The target was NAD(P)H-hydrate epimerase from Halobacteria, or possibly one domain of it, with the sequence: MDSTLFHTADGEPVPAVTAAEMRAVDRVAVETFGLSLLRMMENAGRNLAAAVREVRSGPVTVLAGSGGNGGGGLCCARHLANRELSVSVVLDRDPGELEGAARTQYETLSAMDVPIDVGTAALESADPAALVDALVGYGLDGALRGQAADLARATAKRDCPVVSLDVPSGINATTGAVVGPAVDPDQVVTLALPKTGLTETGAALRLADISIPAGVYEQLDSPYTSPFDDSYTVEIRRQ

The starting design was a 68-residue minibinder: NEAVYEFAKKWSDILAILEEIAYNLAESESIDAGEADAIKAVLYPQVKIAEKLKKKYSPDGGIDYFGN

Predicted complex (target, then binder):
Amino acid sequence: MDSTLFHTADGEPVPAVTAAEMRAVDRVAVETFGLSLLRMMENAGRNLAAAVREVRSGPVTVLAGSGGNGGGGLCCARHLANRELSVSVVLDRDPGELEGAARTQYETLSAMDVPIDVGTAALESADPAALVDALVGYGLDGALRGQAADLARATAKRDCPVVSLDVPSGINATTGAVVGPAVDPDQVVTLALPKTGLTETGAALRLADISIPAGVYEQLDSPYTSPFDDSYTVEIRRQ
Amino acid sequence: NEAVYEFAKKWSDILAILEEIAYNLAESESIDAGEADAIKAVLYPQVKIAEKLKKKYSPDGGIDYFGN
Repeated sequence: MDSTLFHTADGEPVPAVTAAEMRAVDRVAVETFGLSLLRMMENAGRNLAAAVREVRSGPVTVLAGSGGNGGGGLCCARHLANRELSVSVVLDRDPGELEGAARTQYETLSAMDVPIDVGTAALESADPAALVDALVGYGLDGALRGQAADLARATAKRDCPVVSLDVPSGINATTGAVVGPAVDPDQVVTLALPKTGLTETGAALRLADISIPAGVYEQLDSPYTSPFDDSYTVEIRRQ
Repeated sequence: NEAVYEFAKKWSDILAILEEIAYNLAESESIDAGEADAIKAVLYPQVKIAEKLKKKYSPDGGIDYFGN
């Protein structure tokens, strides 16, 4: 972990992680501590929804991939719809292809009156006041592909604020490298620890608490002091 | 297994290049919307296969963690 890249608004250093380091944190949290992906995803989706509500009043469109980041986006959509906001979802693939935690989030959402469509035509016909980017998080290797890439390209044609979950879809979470289409958000709600590649973004950064126990970091021999205080999110800044 | 992962990664990278070229041709109006759609219809199934192989043969065993 690297404590030289980010700090809170009060100047306290915040450890940053590579994609590989974050993957190890998630693995220990799930496999050793029994903190399920669904539980972390609920915290991510709720904190993302809170951030989105602060951006602009009006319709929200959520762009959701098929993995954990997409599941967090679907969770966010449910939280927003429960506040009687106008919410629509655009998936990057057929919902029959969703598995695991993302499928669970989809099934709950599909039982509600939230429109769920697939692909860029659905985004092009929408008129959102804000976009949520939940296509791919820290696990991206290489360029965005397929309909996720098409959706990322389509976000550049919109005039509304964009909020990305975890990292902007299309950037390498470790290096910040952009090798294909990428979302250029106004804000990133990054999860647990900031990814080292976020130094290369210009977006406003918020770090969201997903309730990972300090013992997880202890098991990984990683120094950890929680940056969270009275809130489940904290603004962070590049050094 | 490592060889399959490396193949799938390279295949996916090539498909991403082809997708970008097709997008740029459509944006410049060098091809029409019908031609762009036909190209996407061929590329998308291949992307799906390549990404599935990458996940299945990845060094971490393709576990669905929060980062994807």

The site combined charged side chains, including Arg23, Arg145, Asp150 and Arg153, with glycine-rich loops and a hydrophobic patch around Leu37, Met40 and Met41. The binder's two helices lay against the target from Arg145 to Lys157, while its C-terminal tail reached the patch and the loops. All structures and binding effects described here were computed, not measured, and could be mistaken. Each mutant was made from, and compared with, the best design so far, called the incumbent.

The first mutant, E20L with K54Q, was a predicted setback. Binder Glu20 had only grazed target Arg153, and binder Lys54 had sat near the like-charged Arg145; neither replacement kept a lasting contact. Removing a repulsion might have helped, but Arg145 also lost its contact with binder Ala16 and its salt bridge to binder Glu51, which turned to target Arg93.

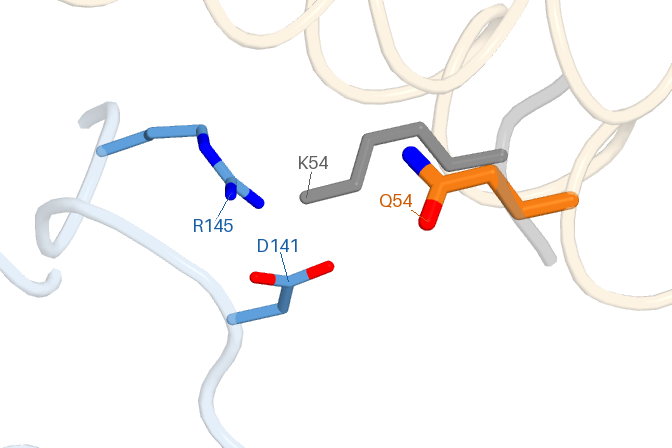
K54Q near target Asp141 and Arg145, with the old side chain in gray, the new one in orange and target residues in blue. Each close-up shows one of several predicted models, with close polar atoms joined by dashes; a bond that most other predictions lack is treated as absent in the text.

The binder with E19D and E51K was expected to bind less avidly than the incumbent. Its Glu19 had hydrogen-bonded to the backbone of target Gly146. The shorter aspartate gave up that bond and paired with target Arg153, close to the like-charged Asp150. On the second helix, Lys51 replaced a salt bridge to target Arg145 with an unfavorable approach to Arg93. Either substitution could have been costly.

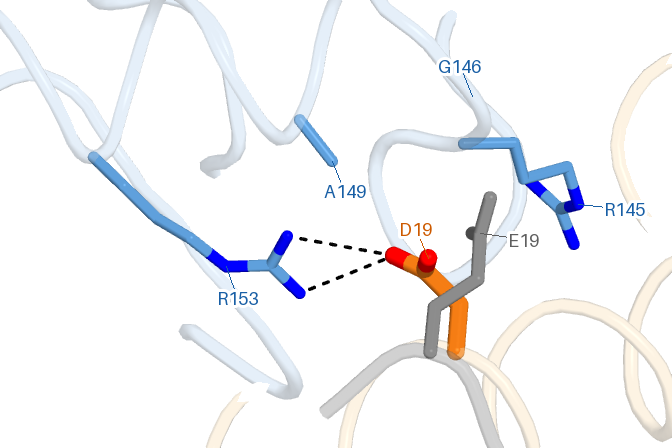
E19D with target Arg145, Gly146, Ala149 and Arg153.

A16D with S30E was flagged as probably far looser than the incumbent. No reliable bound structure emerged. Binder Ala16 had rested against target Arg145, whereas binder Ser30 lay in a loop with no persistent contact. An acid beside an arginine looks attractive, but this position may have faced the arginine's hydrocarbon stem, where a charge would be hard to bury.

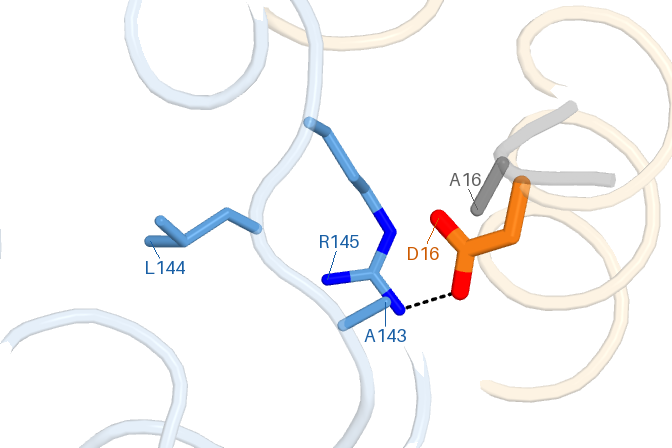
A16D beside target Ala143, Leu144 and Arg145.

E51H with F66W amounted to a predicted setback. Binder His51 lost the salt bridge to target Arg145. In the tail, Phe66 had nestled among target Leu37, Met40, Met41, Ala44, Gly68, Leu191 and Ile210. Tryptophan added a hydrogen bond to Asp26 but no longer reached Ala44 or Ile210, and neighboring binder Gly67 lost backbone bonds to target Gly137 and Tyr138. The larger ring apparently sat less deeply and displaced the tail.

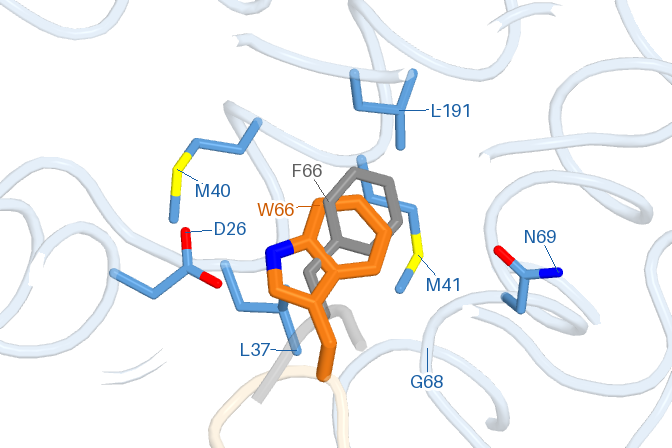
F66W among target Asp26, Leu37, Met40, Met41, Gly68, Asn69 and Leu191.

With D13Q and K40Y, the binder was expected to bind far less avidly than the incumbent. Its placement on the target became uncertain. Both substitutions removed a salt bridge, one between binder Asp13 and target Arg145, the other between binder Lys40 and target Asp150. Losing a charge pair from each helix at once may have been too much.

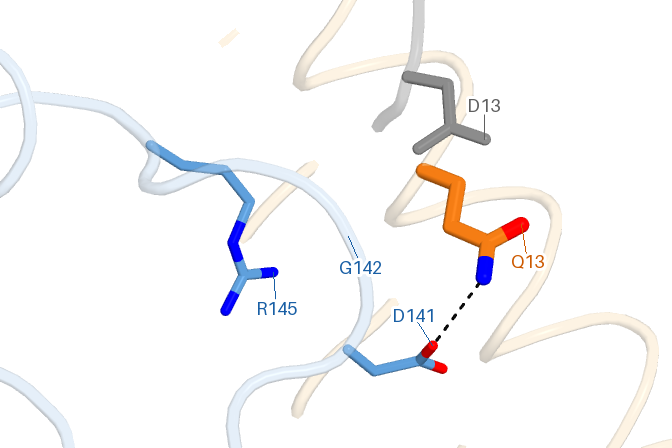
D13Q near target Asp141, Gly142 and Arg145.

The modelling marked D13K with Y23N as probably much looser than the incumbent. Again there was no dependable pose to inspect. Lysine put a positive charge where binder Asp13 had paired with target Arg145, and asparagine removed the ring that binder Tyr23 had laid against target Arg153. Aromatic rings make good partners for arginine, so both changes were plausible causes.

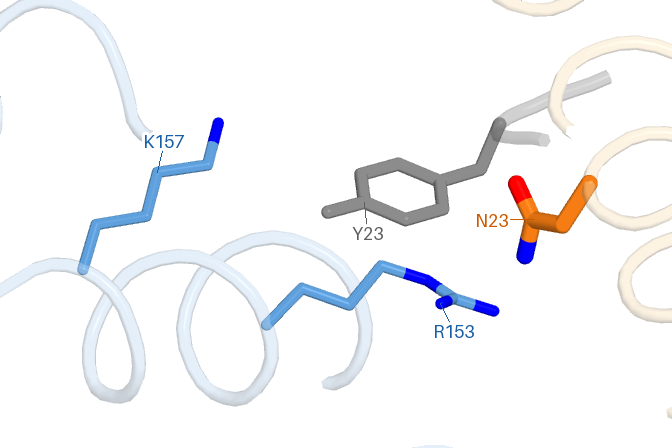
Y23N with target Arg153 and Lys157.

For S12Y with N68H, the prediction was a setback. Binder Ser12 had hydrogen-bonded to target Arg145; tyrosine leaned against that arginine and bonded to it through the backbone, while binder Glu51 shifted away to Arg93. At the binder's C-terminus, His68 gained a hydrogen bond to target Arg23 and traded a backbone bond to target Gly137 for one to Gly68. The new contacts evidently did not repay the rearrangement.

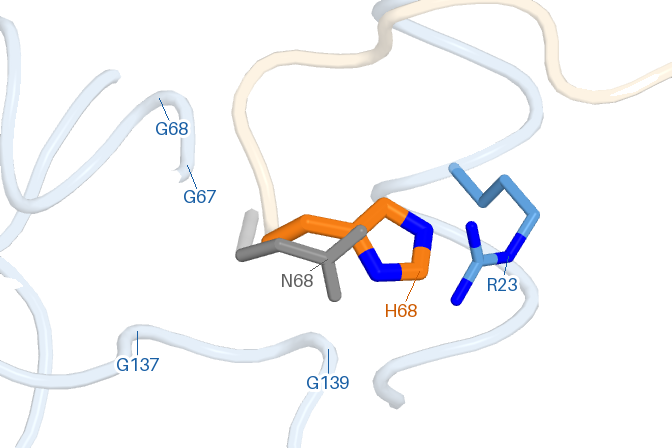
N68H with target Arg23, Gly67, Gly68, Gly137 and Gly139.

The binder carrying K9E and N68M was expected to bind about as avidly as the incumbent, which stayed in place. Binder Lys9 had lightly brushed target Asp141, and glutamate put a like charge there. Binder Met68 kept the backbone bond to target Gly137, lost the one to Asn69 and settled against Gly139. Gains and losses may have cancelled. Binder Glu51 again switched to target Arg93, so that switch alone did not signal a poorer design.

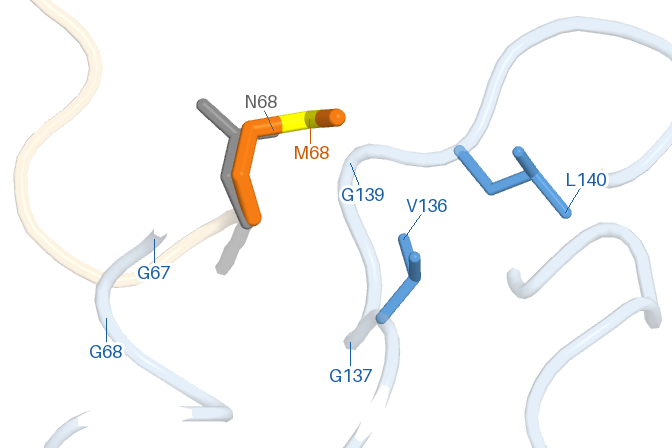
N68M beside target Gly67, Gly68 and the loop from Val136 to Leu140.

A16F with Y44F was flagged as probably tighter than the incumbent. Binder Phe16 kept alanine's contact with target Arg145 and extended it to Ala143, suggesting room for a large nonpolar group. Binder Phe44 gave up tyrosine's hydrogen bond to target Asp150 but lay against Gly146, Gln147 and Asp150. Target Arg145 exchanged its salt bridge with binder Asp13 for one with Glu19, so the Asp13 pairing appeared dispensable here. Both substitutions were carried forward in the new incumbent.

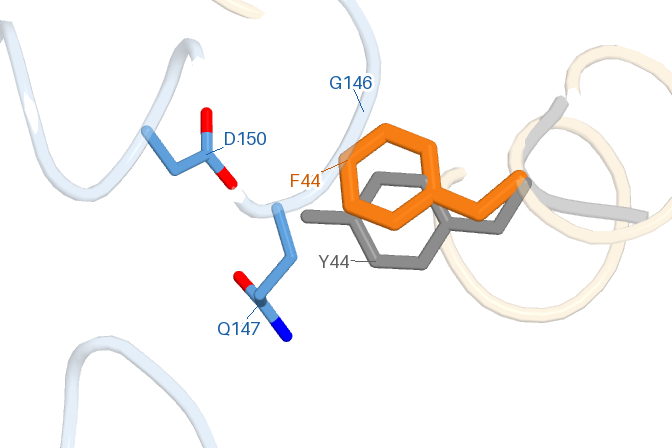
Y44F against target Gly146, Gln147 and Asp150.

S12A with D64G came out as a large predicted setback. The binder could not be placed with confidence. Alanine removed the hydroxyl through which binder Ser12 had bonded to target Arg145. Binder Asp64 had only skimmed target Arg23, Tyr138 and Gly139, but glycine would make the tail more flexible and perhaps costlier to order on binding.

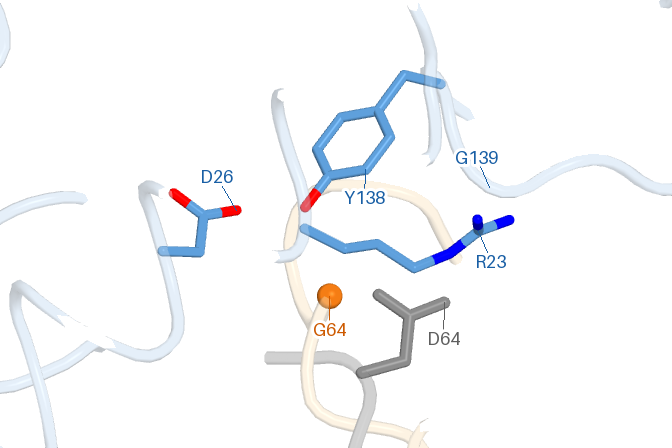
D64G near target Arg23, Asp26, Tyr138 and Gly139.

With S12D and F16A, the binder was expected to bind less avidly than the incumbent. Its Asp12 formed a salt bridge to target Arg145, but its Glu19 and Glu51 both lost theirs, as though the acids competed for one partner. The return to alanine at binder position 16 also gave up the contact with target Ala143. This fitted a useful role for Phe16 without isolating it.

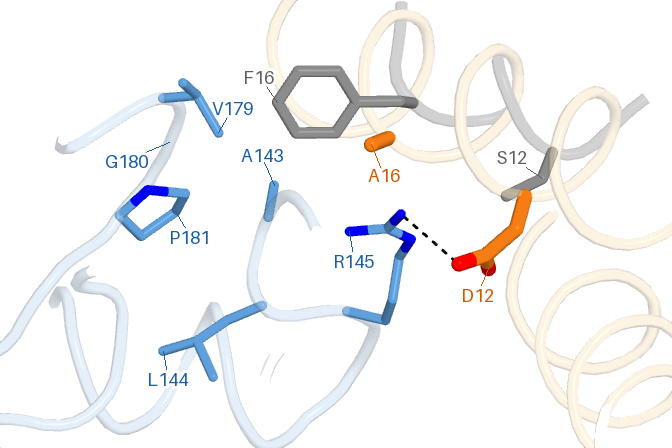
F16A and S12D with target Ala143, Leu144, Arg145, Val179, Gly180 and Pro181.

F44Y with N68D registered as probably tighter than the incumbent. The restored binder Tyr44 retained the ring's contacts and regained the hydrogen bond to target Asp150. Binder Asp68 lost asparagine's backbone bonds to target Asn69 and Gly137, making only light contact with the glycine-rich loops. Such loops often accommodate negative charge, but the contacts did not show a benefit, and neither substitution could take sole credit. This mutant became the incumbent, now differing from the start by A16F and N68D.

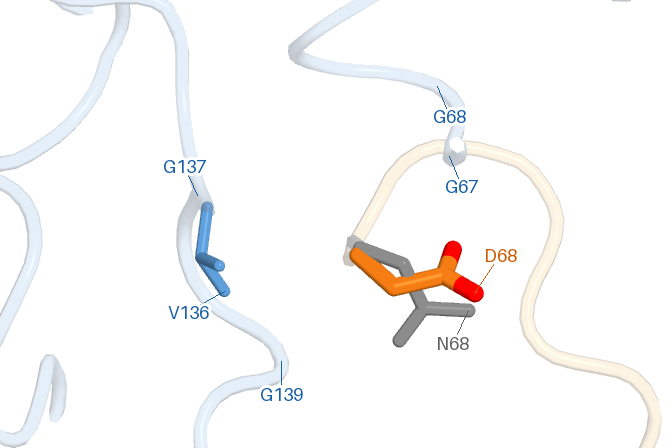
N68D among target Gly67, Gly68, Val136, Gly137 and Gly139.

The predicted result for E20Q with D32S was a setback. Binder Gln20 gained a hydrogen bond to target Arg153 where glutamate had held no stable contact, and binder loop position 32 stayed clear of the target with either side chain. The contacts did not explain the decline.

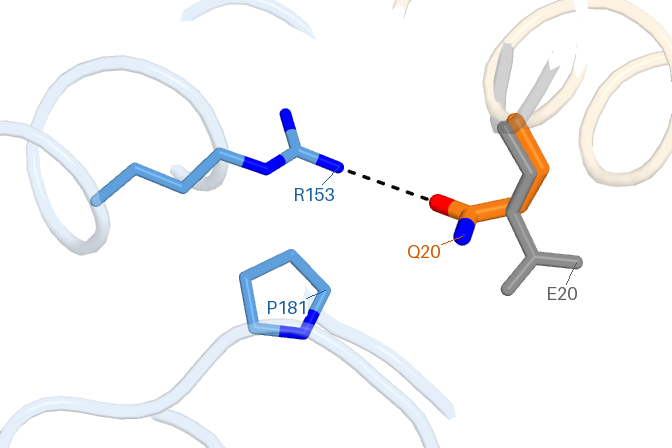
E20Q near target Arg153 and Pro181.

The binder with N24K and K54I was expected to bind far less avidly than the incumbent. Neither new side chain engaged the target, and of the old ones only Lys54 had grazed it, at Asp141. The effect seemed indirect. Binder Glu19 and Glu51 lost their salt bridges to target Arg145, and binder Asp64 lost one it had by then formed with Arg23. New pairings of binder Lys9 with target Asp141 and binder Asp13 with target Arg145 apparently did not compensate.

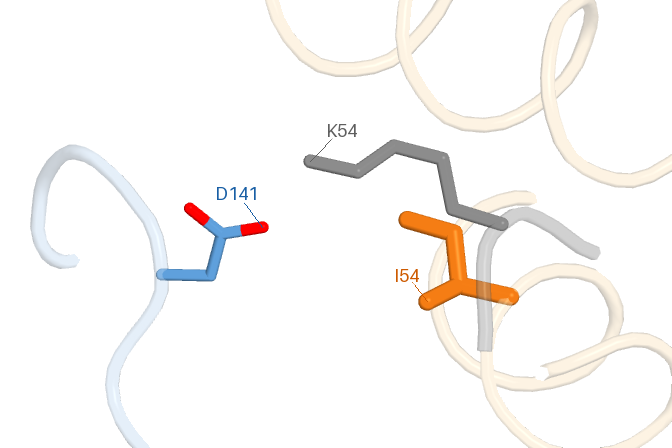
K54I near target Asp141.

E20Q with A36Y was flagged as probably indistinguishable from the incumbent, and was not kept. This time binder Gln20 made no lasting contact, and binder Tyr36 just reached target Asp150, which alanine had not. Both positions seemed peripheral. The comparison hinted that D32S had contributed to the earlier decline, unless Tyr36 was offsetting a cost of Gln20.

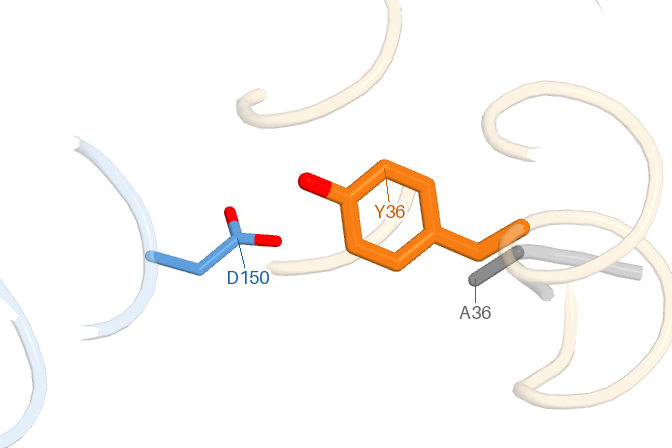
A36Y beside target Asp150.

E19M with E20Q proved a large predicted setback. No trustworthy complex was obtained. Binder Glu19 had both paired with target Arg145 and hydrogen-bonded to the Gly146 backbone, and methionine could replace neither interaction well. Since E20Q had been tolerated alongside A36Y, E19M was the likelier cause, though it was never tested alone.

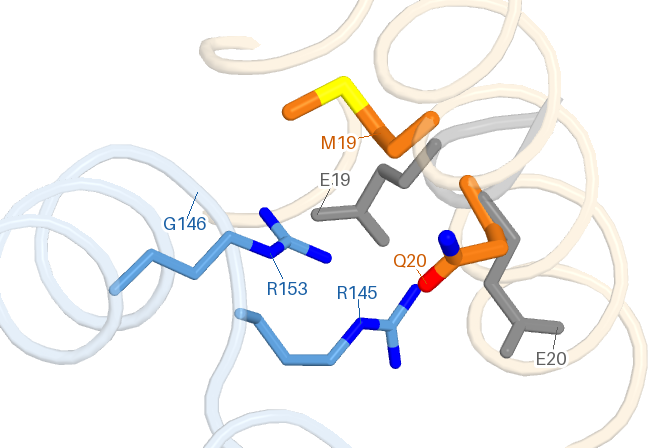
E19M and E20Q laid onto the earlier design's pose, with target Arg145, Gly146 and Arg153.

The best design overall carried A16F and N68D, had a confidently modelled interface and was predicted to bind far better than the start: NEAVYEFAKKWSDILFILEEIAYNLAESESIDAGEADAIKAVLYPQVKIAEKLKKKYSPDGGIDYFGD

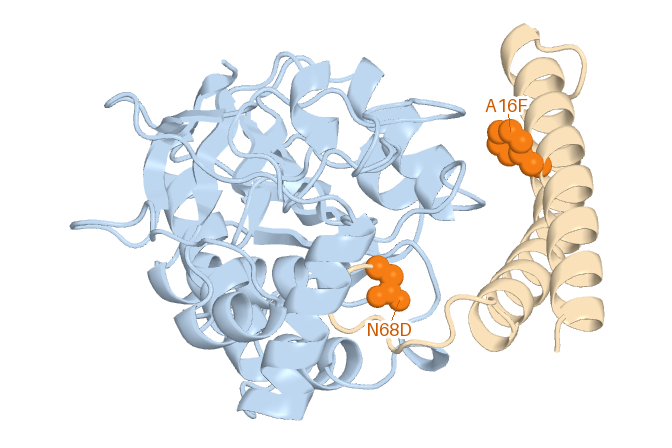
The final complex, with the target in pale blue, the binder in pale orange and the side chains that differ from the start as orange spheres.

Because substitutions came in pairs, the lessons for single positions remained inferences. The predictions favored surrounding target Arg145 with a small hydrogen-bonding serine at binder position 12, a phenylalanine at 16, and glutamates at 19 and 51. Along the rest of the helices, they favored binder Tyr23 against target Arg153, binder Lys40 and Tyr44 at target Asp150, and binder Lys48 paired with target Glu97. In the tail, the favored design paired Asp64 with target Arg23, laid Tyr65 along the target helix from Asp26 to Glu31, seated Phe66 in the hydrophobic patch, and bonded the Gly67 backbone to target Tyr138 and Gly139 before ending in Asp68.

The predictions disfavored mutants that shortened or neutralized binder Glu19, removed the acid at 13 or 51, added an acid at 12 or 16, replaced Lys54, enlarged Phe66 or put glycine at 64. An extra hydrogen bond or salt bridge was no guarantee of a predicted gain, especially when it disturbed the partners already gathered around target Arg145.